The target is the sulfur carrier protein CysO.

Target sequence: MPVKIYLPTPLRQYADGHDIVEVEARTVGEALQNLASKFTGLRKQIFTETGGVRSFVNIFVNDEDIRHLQGQETVLKEGDTIYIIPSIAGGSYD

Starting binder sequence: PPDNRELMNPEMREYADLLDEVLDLLYALARSPKVRSPEDRAGLEMVLEFARDEHEKLLANPAAFFIPKRRRVYMKVLREHKRRARRILR

Backbone model:
Amino acid sequence: MPVKIYLPTPLRQYADGHDIVEVEARTVGEALQNLASKFTGLRKQIFTETGGVRSFVNIFVNDEDIRHLQGQETVLKEGDTIYIIPSIAGGSYD
Amino acid sequence: PPDNRELMNPEMREYADLLDEVLDLLYALARSPKVRSPEDRAGLEMVLEFARDEHEKLLANPAAFFIPKRRRVYMKVLREHKRRARRILR
């Protein structure tokens, strides 16, 4: 089913300037993979080399952070919207 | 840059005030030696670009830019940014 993914300003340059990208997906993980396949420049912005989502990239389905759901395995329903939102990472500050 | 705060309803004003506060903290983080790793710097730069753009567009045309259901999502993230920035700068 088609799902809308809202891109934050800093990522739009990698998606031909689009603020919304529509992909076919059944899970959040599939949606992100299909987005990165459609716009290959987004892959390194969203994913680490090991395939996880970068710590400074938050993924929301509607108004819920997927970390409070089933992560990338979160199932999408008709009418769901995905938001990709940058965040301050909780990593090392040394 | 345009500043149309007088055109804002209370919900728009709350979002604008949060953006003001978050931007101040993010600029302080950008100058701080406490943000050291390349990945943390990349994340900080991305968040700064996002927050600046949201702020500029909201002030330029509040009614056209402010999407109520998006407000809930973005405010959650911005409040977390504020909390984290304060903790790091402490």
């Amino acid at each position: 089913m088609p799902v809308k993914i809202y891109l934050p300003t800093p990522l739009r340059q990698y998606a031909d300037g689009h603020d919304i990208v529509e992909v076919e997906a059944r899970t959040v993980g599939e949606a992100l993979q299909n987005l990165a396949s459609k716009f290959t420049g987004l892959r390194k912005q969203i994913f680490t080399e090991t395939g996880g989502v970068r710590s400074f990239v938050n993924i929301f389905v509607n108004d819920e952070d997927i970390r409070h759901l089933q992560g990338q395995e979160t199932v999408l329903k008709e009418g769901d919207t995905i938001y990709i939102i940058p965040s301050i990472a909780g990593g090392s500050y040394d | 840059p345009p500043d149309n705060r007088e055109l804002m309803n209370p919900e728009m004003r709350e979002y604008a005030d949060l953006l003001d506060e978050v931007l101040d903290l993010l600029y302080a983080l950008a100058r701080s030696p406490k943000v050291r790793s390349p990945e943390d710097r990349a994340g900080l730069e991305m968040v700064l670009e996002f927050a600046r753009d949201e702020h500029e567009k909201l002030l330029a045309n509040p009614a056209a830019f402010f999407i109520p259901k998006r407000r809930r999502v973005y405010m959650k993230v911005l409040r977390e940014h504020k909390r984290r920035a304060r903790r790091i700068l402490r």

None of these binders has been made or tested, so every structure and effect on binding is a computed prediction.

Q: The first trial makes K34I and R36N in a binder loop. What happens?

A: Predicted affinity stays about the same. Binder Lys34 only grazes target Tyr93 and Asp94, and binder Arg36 rests against that aspartate, while neither replacement keeps a steady contact. These positive charges appear to add little, even near an acidic residue. The starting design remains the baseline, the best design so far, on which each trial is built.

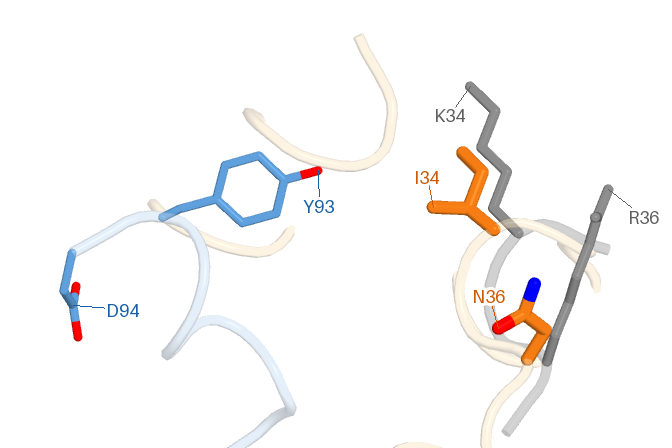
K34I and R36N near target Tyr93 and Asp94, with old side chains in gray, new ones in orange and target residues in blue. These views use one predicted model apiece and draw its polar contacts as dashes; some don't hold up in repeat predictions, and the text doesn't count them.

Q: What about R36K alone, which keeps the loop's charge?

A: Again, predicted affinity hardly moves, and the baseline stands. The lysine does not maintain the arginine's contact with target Asp94, further suggesting that this contact is dispensable.

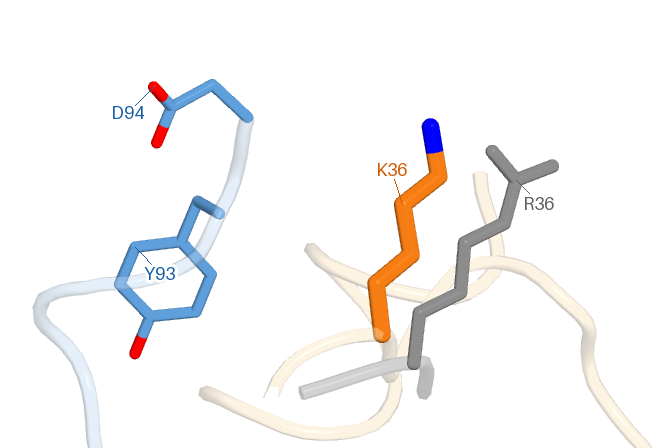
R36K beside target Tyr93 and Asp94.

Q: How does D40M, in the binder's second helix, compare?

A: Predicted affinity is essentially level, so the change is dropped. The aspartate lies against target Tyr93, whereas methionine just brushes target Ile88. Shifts elsewhere may offset one another: binder Ala42 gains contact with target Phe56, for example, while binder Arg84 loses its hydrogen bond to the backbone of target Ile88.

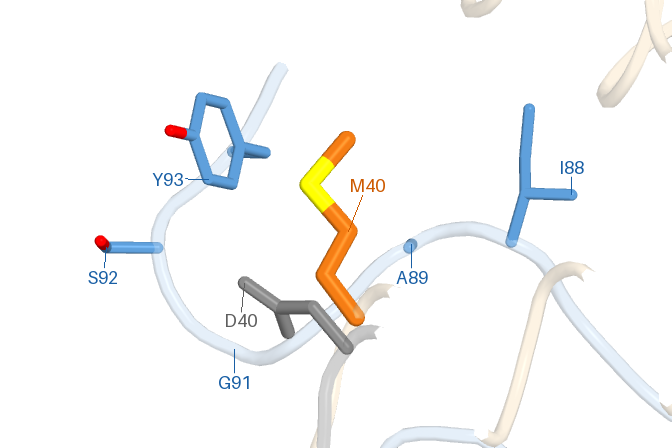
D40M with target Ile88, Ala89, Gly91, Ser92 and Tyr93.

Q: What does G43F do in the same helix?

A: Predicted affinity falls sharply, and the baseline keeps its glycine. Binder Gly43 lightly touches target Phe56 and Ser87. With phenylalanine there, the complex cannot be modelled reliably, so the new contacts are unknown. Glycine has no side chain and probably lets the helix approach the target more closely than an aromatic ring allows.

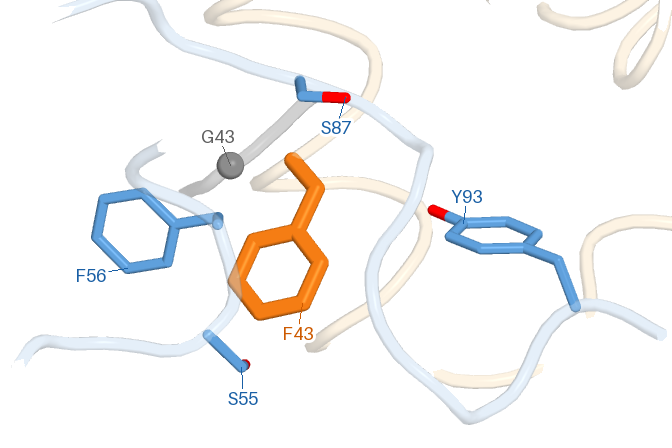
G43F with target Ser55, Phe56, Ser87 and Tyr93.

Q: Suppose E39N in the second helix is paired with I88M in the third?

A: There is no real difference in predicted affinity, and neither change is kept. Like the glutamate, binder Asn39 hydrogen-bonds to target Ser55 and sits against target Phe56, so those contacts seem not to need a charge. Binder Met88 gives up the isoleucine's contact with target Tyr93, as do binder Val35 and Asp40 with theirs, at no evident net cost.

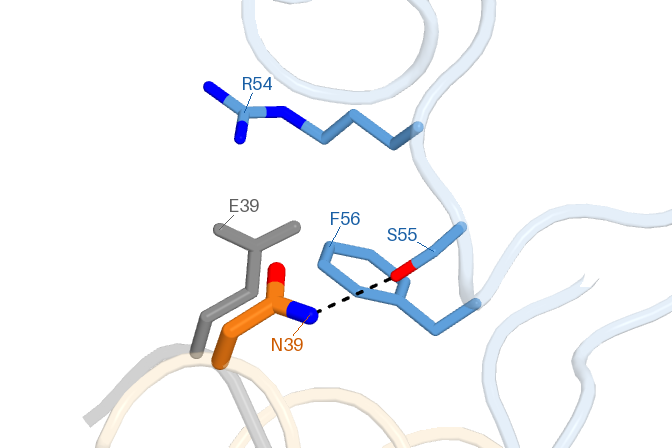
E39N next to target Arg54, Ser55 and Phe56.

Q: And E39F together with E49N, both in the second helix?

A: Predicted affinity decreases, leaving the baseline in place. Binder Phe39 touches target Ser55 and Phe56, but its ring cannot supply the hydrogen bond to the serine. Binder Glu49 lies against target Pro10, which the shorter asparagine scarcely reaches. Either loss could matter, and this trial does not separate them.

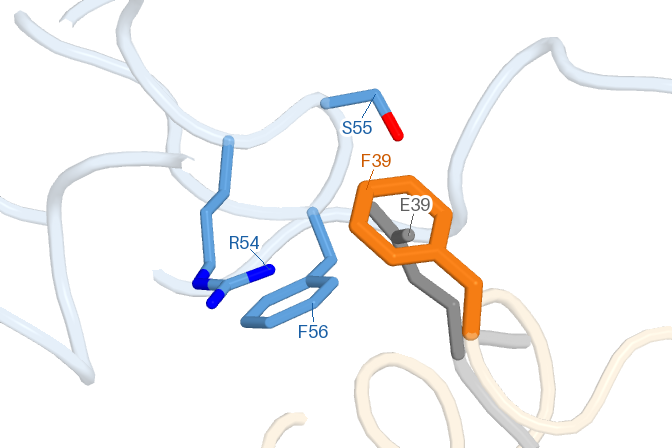
E39F next to target Arg54, Ser55 and Phe56.

Q: E54Q turns an acid in the second helix into an amide. What follows?

A: Predicted affinity rises, and E54Q enters the baseline. Neither side chain has a lasting contact with the target, and binder His81 even loses its hydrogen bond to the backbone of target Pro86. The contacts do not explain this gain.

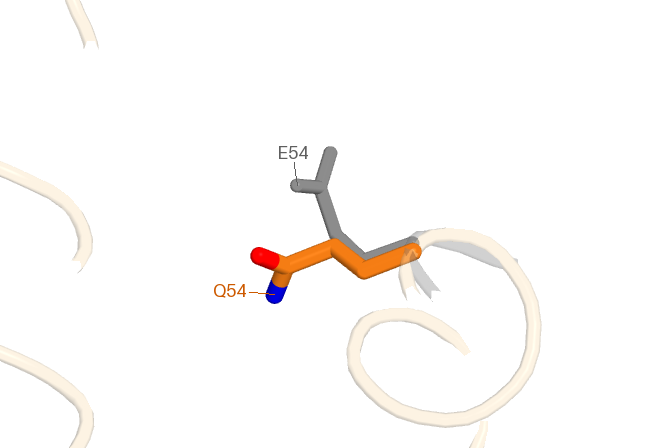
E54Q, with no target residue near enough to be drawn.

Q: What is the effect of H81D in the third helix?

A: Predicted affinity increases, and H81D is carried forward. Binder His81 rests against target Ser87 and Ile88. Aspartate keeps that packing and adds hydrogen bonds to the serine and to the isoleucine's backbone. A carboxylate is a good acceptor for hydroxyl and backbone NH groups, which likely suits this target loop. Binder Arg84 also gains a hydrogen bond to the backbone of target Ala89, although binder Glu39 loses its bond to target Ser55.

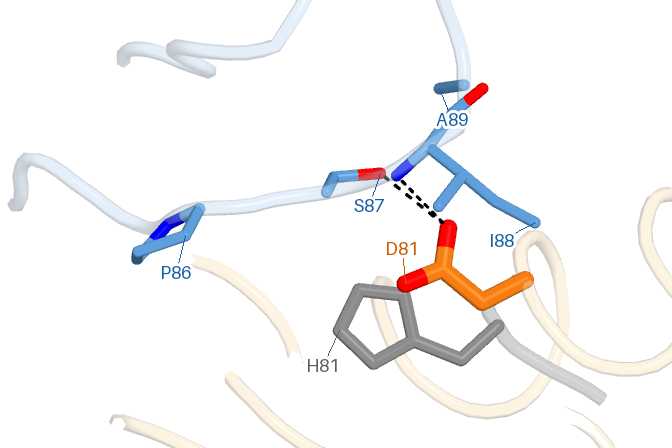
H81D alongside target Pro86, Ser87, Ile88 and Ala89.

Q: How does the design respond to V73N, earlier in that helix?

A: Predicted affinity holds steady, and valine stays. Binder Val73 contacts target Phe60, Asp63, Tyr83 and Ile85. Asparagine retains only the phenylalanine contact but hydrogen-bonds to the backbone of target Asn62, perhaps making up for the lost packing.

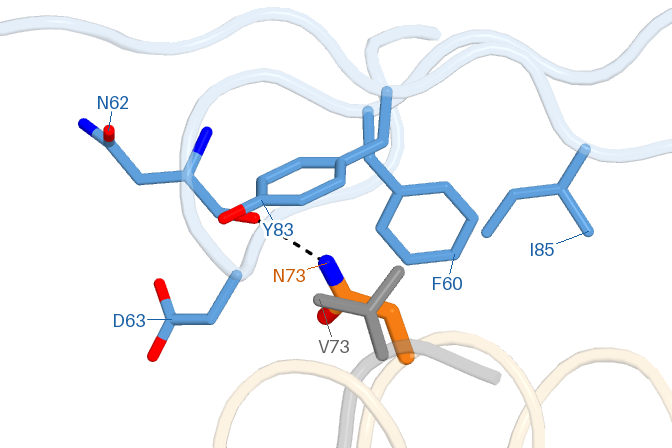
V73N among target Phe60, Asn62, Asp63, Tyr83 and Ile85.

Q: What comes of M46S in the second helix with K76R in the third?

A: Predicted affinity falls, and both are set aside. Binder Met46 nestles against target Pro10, Leu11, Phe56 and Pro86, a nonpolar patch where the small, polar serine only skims the prolines. At binder position 76, lysine and arginine both hydrogen-bond to the backbone of target Asp63. Losing the methionine's packing is the likelier cause, though neither change is tried alone.

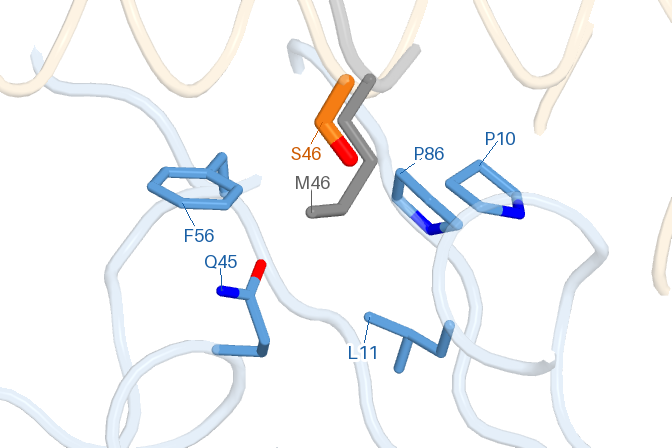
M46S with target Pro10, Leu11, Gln45, Phe56 and Pro86.

Q: K69E and R71D reverse two charges in the third helix. Where does that lead?

A: It leads to a rise in predicted affinity, and both join the baseline. Binder Lys69 grazes target Asn62 and Tyr83, and glutamate grazes only the tyrosine. Binder position 71 has no steady contact before or after. Elsewhere, binder Phe50 gains contact with target Thr9. The local contacts explain little, and any effect of charge or helix stability cannot be assigned to either change alone.

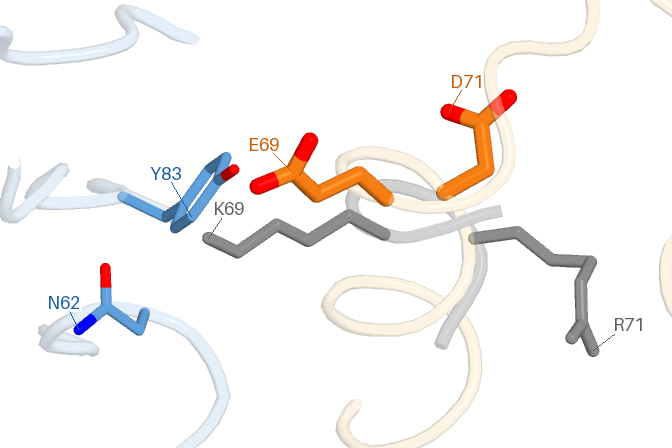
K69E and R71D with target Asn62 and Tyr83.

Q: What happens with F50Y in the second helix?

A: Predicted affinity is about unchanged, so phenylalanine remains. Both rings lie against target Pro8, Thr9, Pro10 and Pro86. Aromatic faces pair well with proline rings, and the added hydroxyl appears to contribute nothing further.

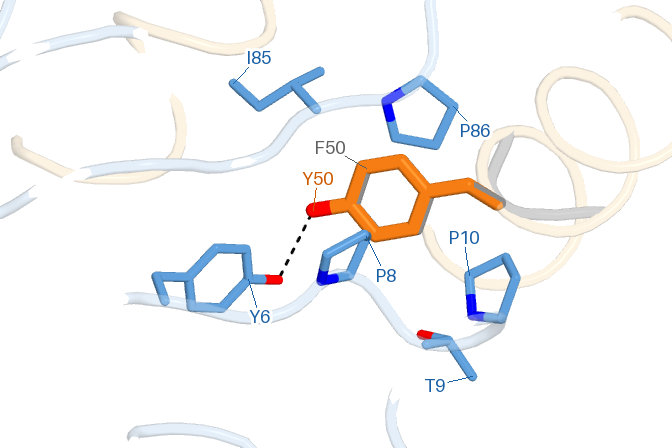
F50Y among target Tyr6, Pro8, Thr9, Pro10, Ile85 and Pro86.

Q: How does R70N fare in the third helix?

A: The trial brings a decrease in predicted affinity, and arginine is retained. Binder Arg70 lies against target Tyr6 and Tyr83. Asparagine touches and hydrogen-bonds to the latter but loses the former. Arginine's long chain and flat, charged tip suit aromatic rings, and spanning both tyrosines seems worth more than the new bond.

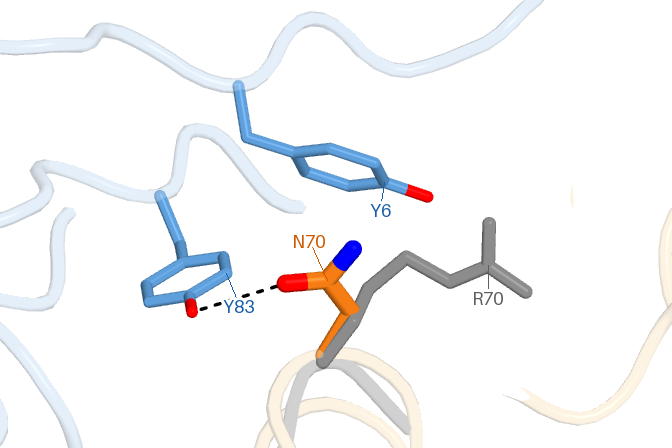
R70N beside target Tyr6 and Tyr83.

Q: What about I88L, near the binder's C terminus?

A: Predicted affinity shows little movement, and the baseline is unaltered. Leucine contacts target Tyr93 just as isoleucine does, in keeping with their similar size and nonpolar character.

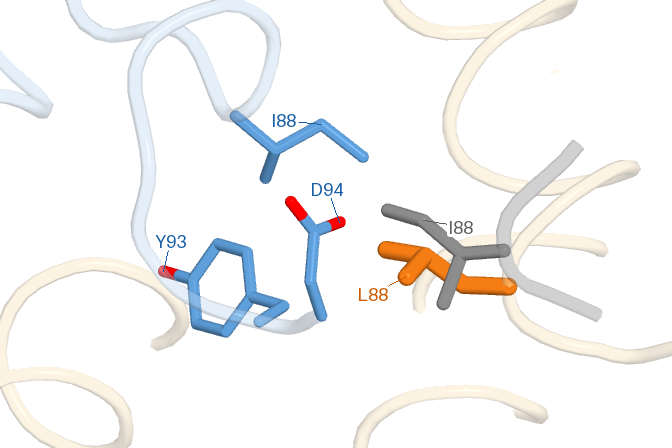
Binder change I88L with target Ile88, Tyr93 and Asp94.

Q: V47A and D53S shorten two side chains in the second helix. What is the result?

A: Predicted affinity remains much as it was, and neither is adopted. Binder Val47 touches target Pro86, Ser87 and Ile88, while alanine reaches only the serine. Binder Ser53 preserves the aspartate's packing and hydrogen bond with target Thr9. Other contacts come and go, and a hydrogen bond from binder Arg84 to the backbone of target Ile88 may help compensate.

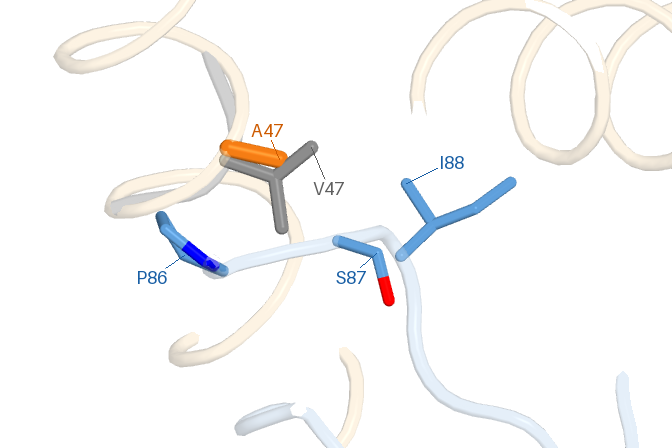
V47A facing target Pro86, Ser87 and Ile88.

Q: What do Y74F and I88R do together in the third helix?

A: Predicted affinity falls, so the baseline stands. Binder Phe74 keeps the tyrosine's contact with target Ile85 and adds target Tyr6. Binder Arg88 still touches target Tyr93 and now hydrogen-bonds to the target backbone there and at Ala89. However, binder Asp81 loses its hydrogen bond to target Ser87, and binder Phe50 and Val73 lose some packing. These losses may outweigh the gains, but which change is responsible is unresolved.

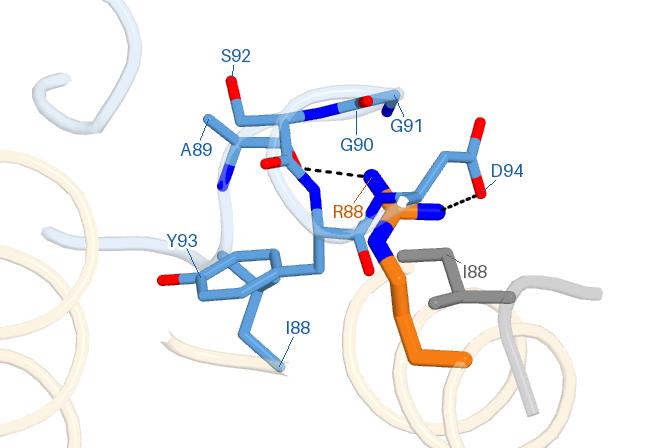
Binder change I88R beside the target stretch from Ile88 to Asp94.

The best design overall carries E54Q, K69E, R71D and H81D. Its predicted affinity is far above that of the start, and its interface is modelled with confidence.

Final binder sequence: PPDNRELMNPEMREYADLLDEVLDLLYALARSPKVRSPEDRAGLEMVLEFARDQHEKLLANPAAFFIPERDRVYMKVLREDKRRARRILR

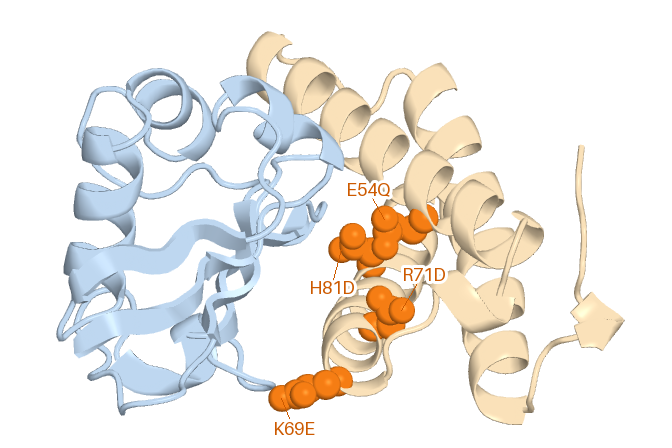
The whole final complex, with the target in pale blue, the binder in pale orange and side chains that differ from the start as orange spheres.

Against CysO, the predictions favor a binder whose second and third helices cover nonpolar patches and offer hydrogen bonds beside them. In the second helix, that means a large nonpolar side chain such as Met46 against target Pro10, Leu11 and Pro86, and phenylalanine or tyrosine at position 50 against the target's prolines. Glycine at binder position 43 appears to leave needed room, and aspartate or serine at 53 can bond to target Thr9.

In the third helix, the predictions favor Arg70 across target Tyr6 and Tyr83, and Asp81 bonding to target Ser87 and the adjoining backbone. Binder Val73, Tyr74 and Val77 cover the target surface around Phe60 and Ile85, while binder Lys76 forms a salt bridge with target Asp63. Binder Gln54 and the pair Glu69 and Asp71 are also favored, for reasons the contacts leave unclear.

The predictions argue most strongly against a bulky ring at binder position 43. They also disfavor shortening Arg70 to asparagine, and the pairs M46S with K76R, E39F with E49N, and Y74F with I88R. Binder positions 34, 36 and 40 tolerate the changes tried. An added hydrogen bond does not by itself raise predicted affinity, so it should be weighed against the contacts lost along with it.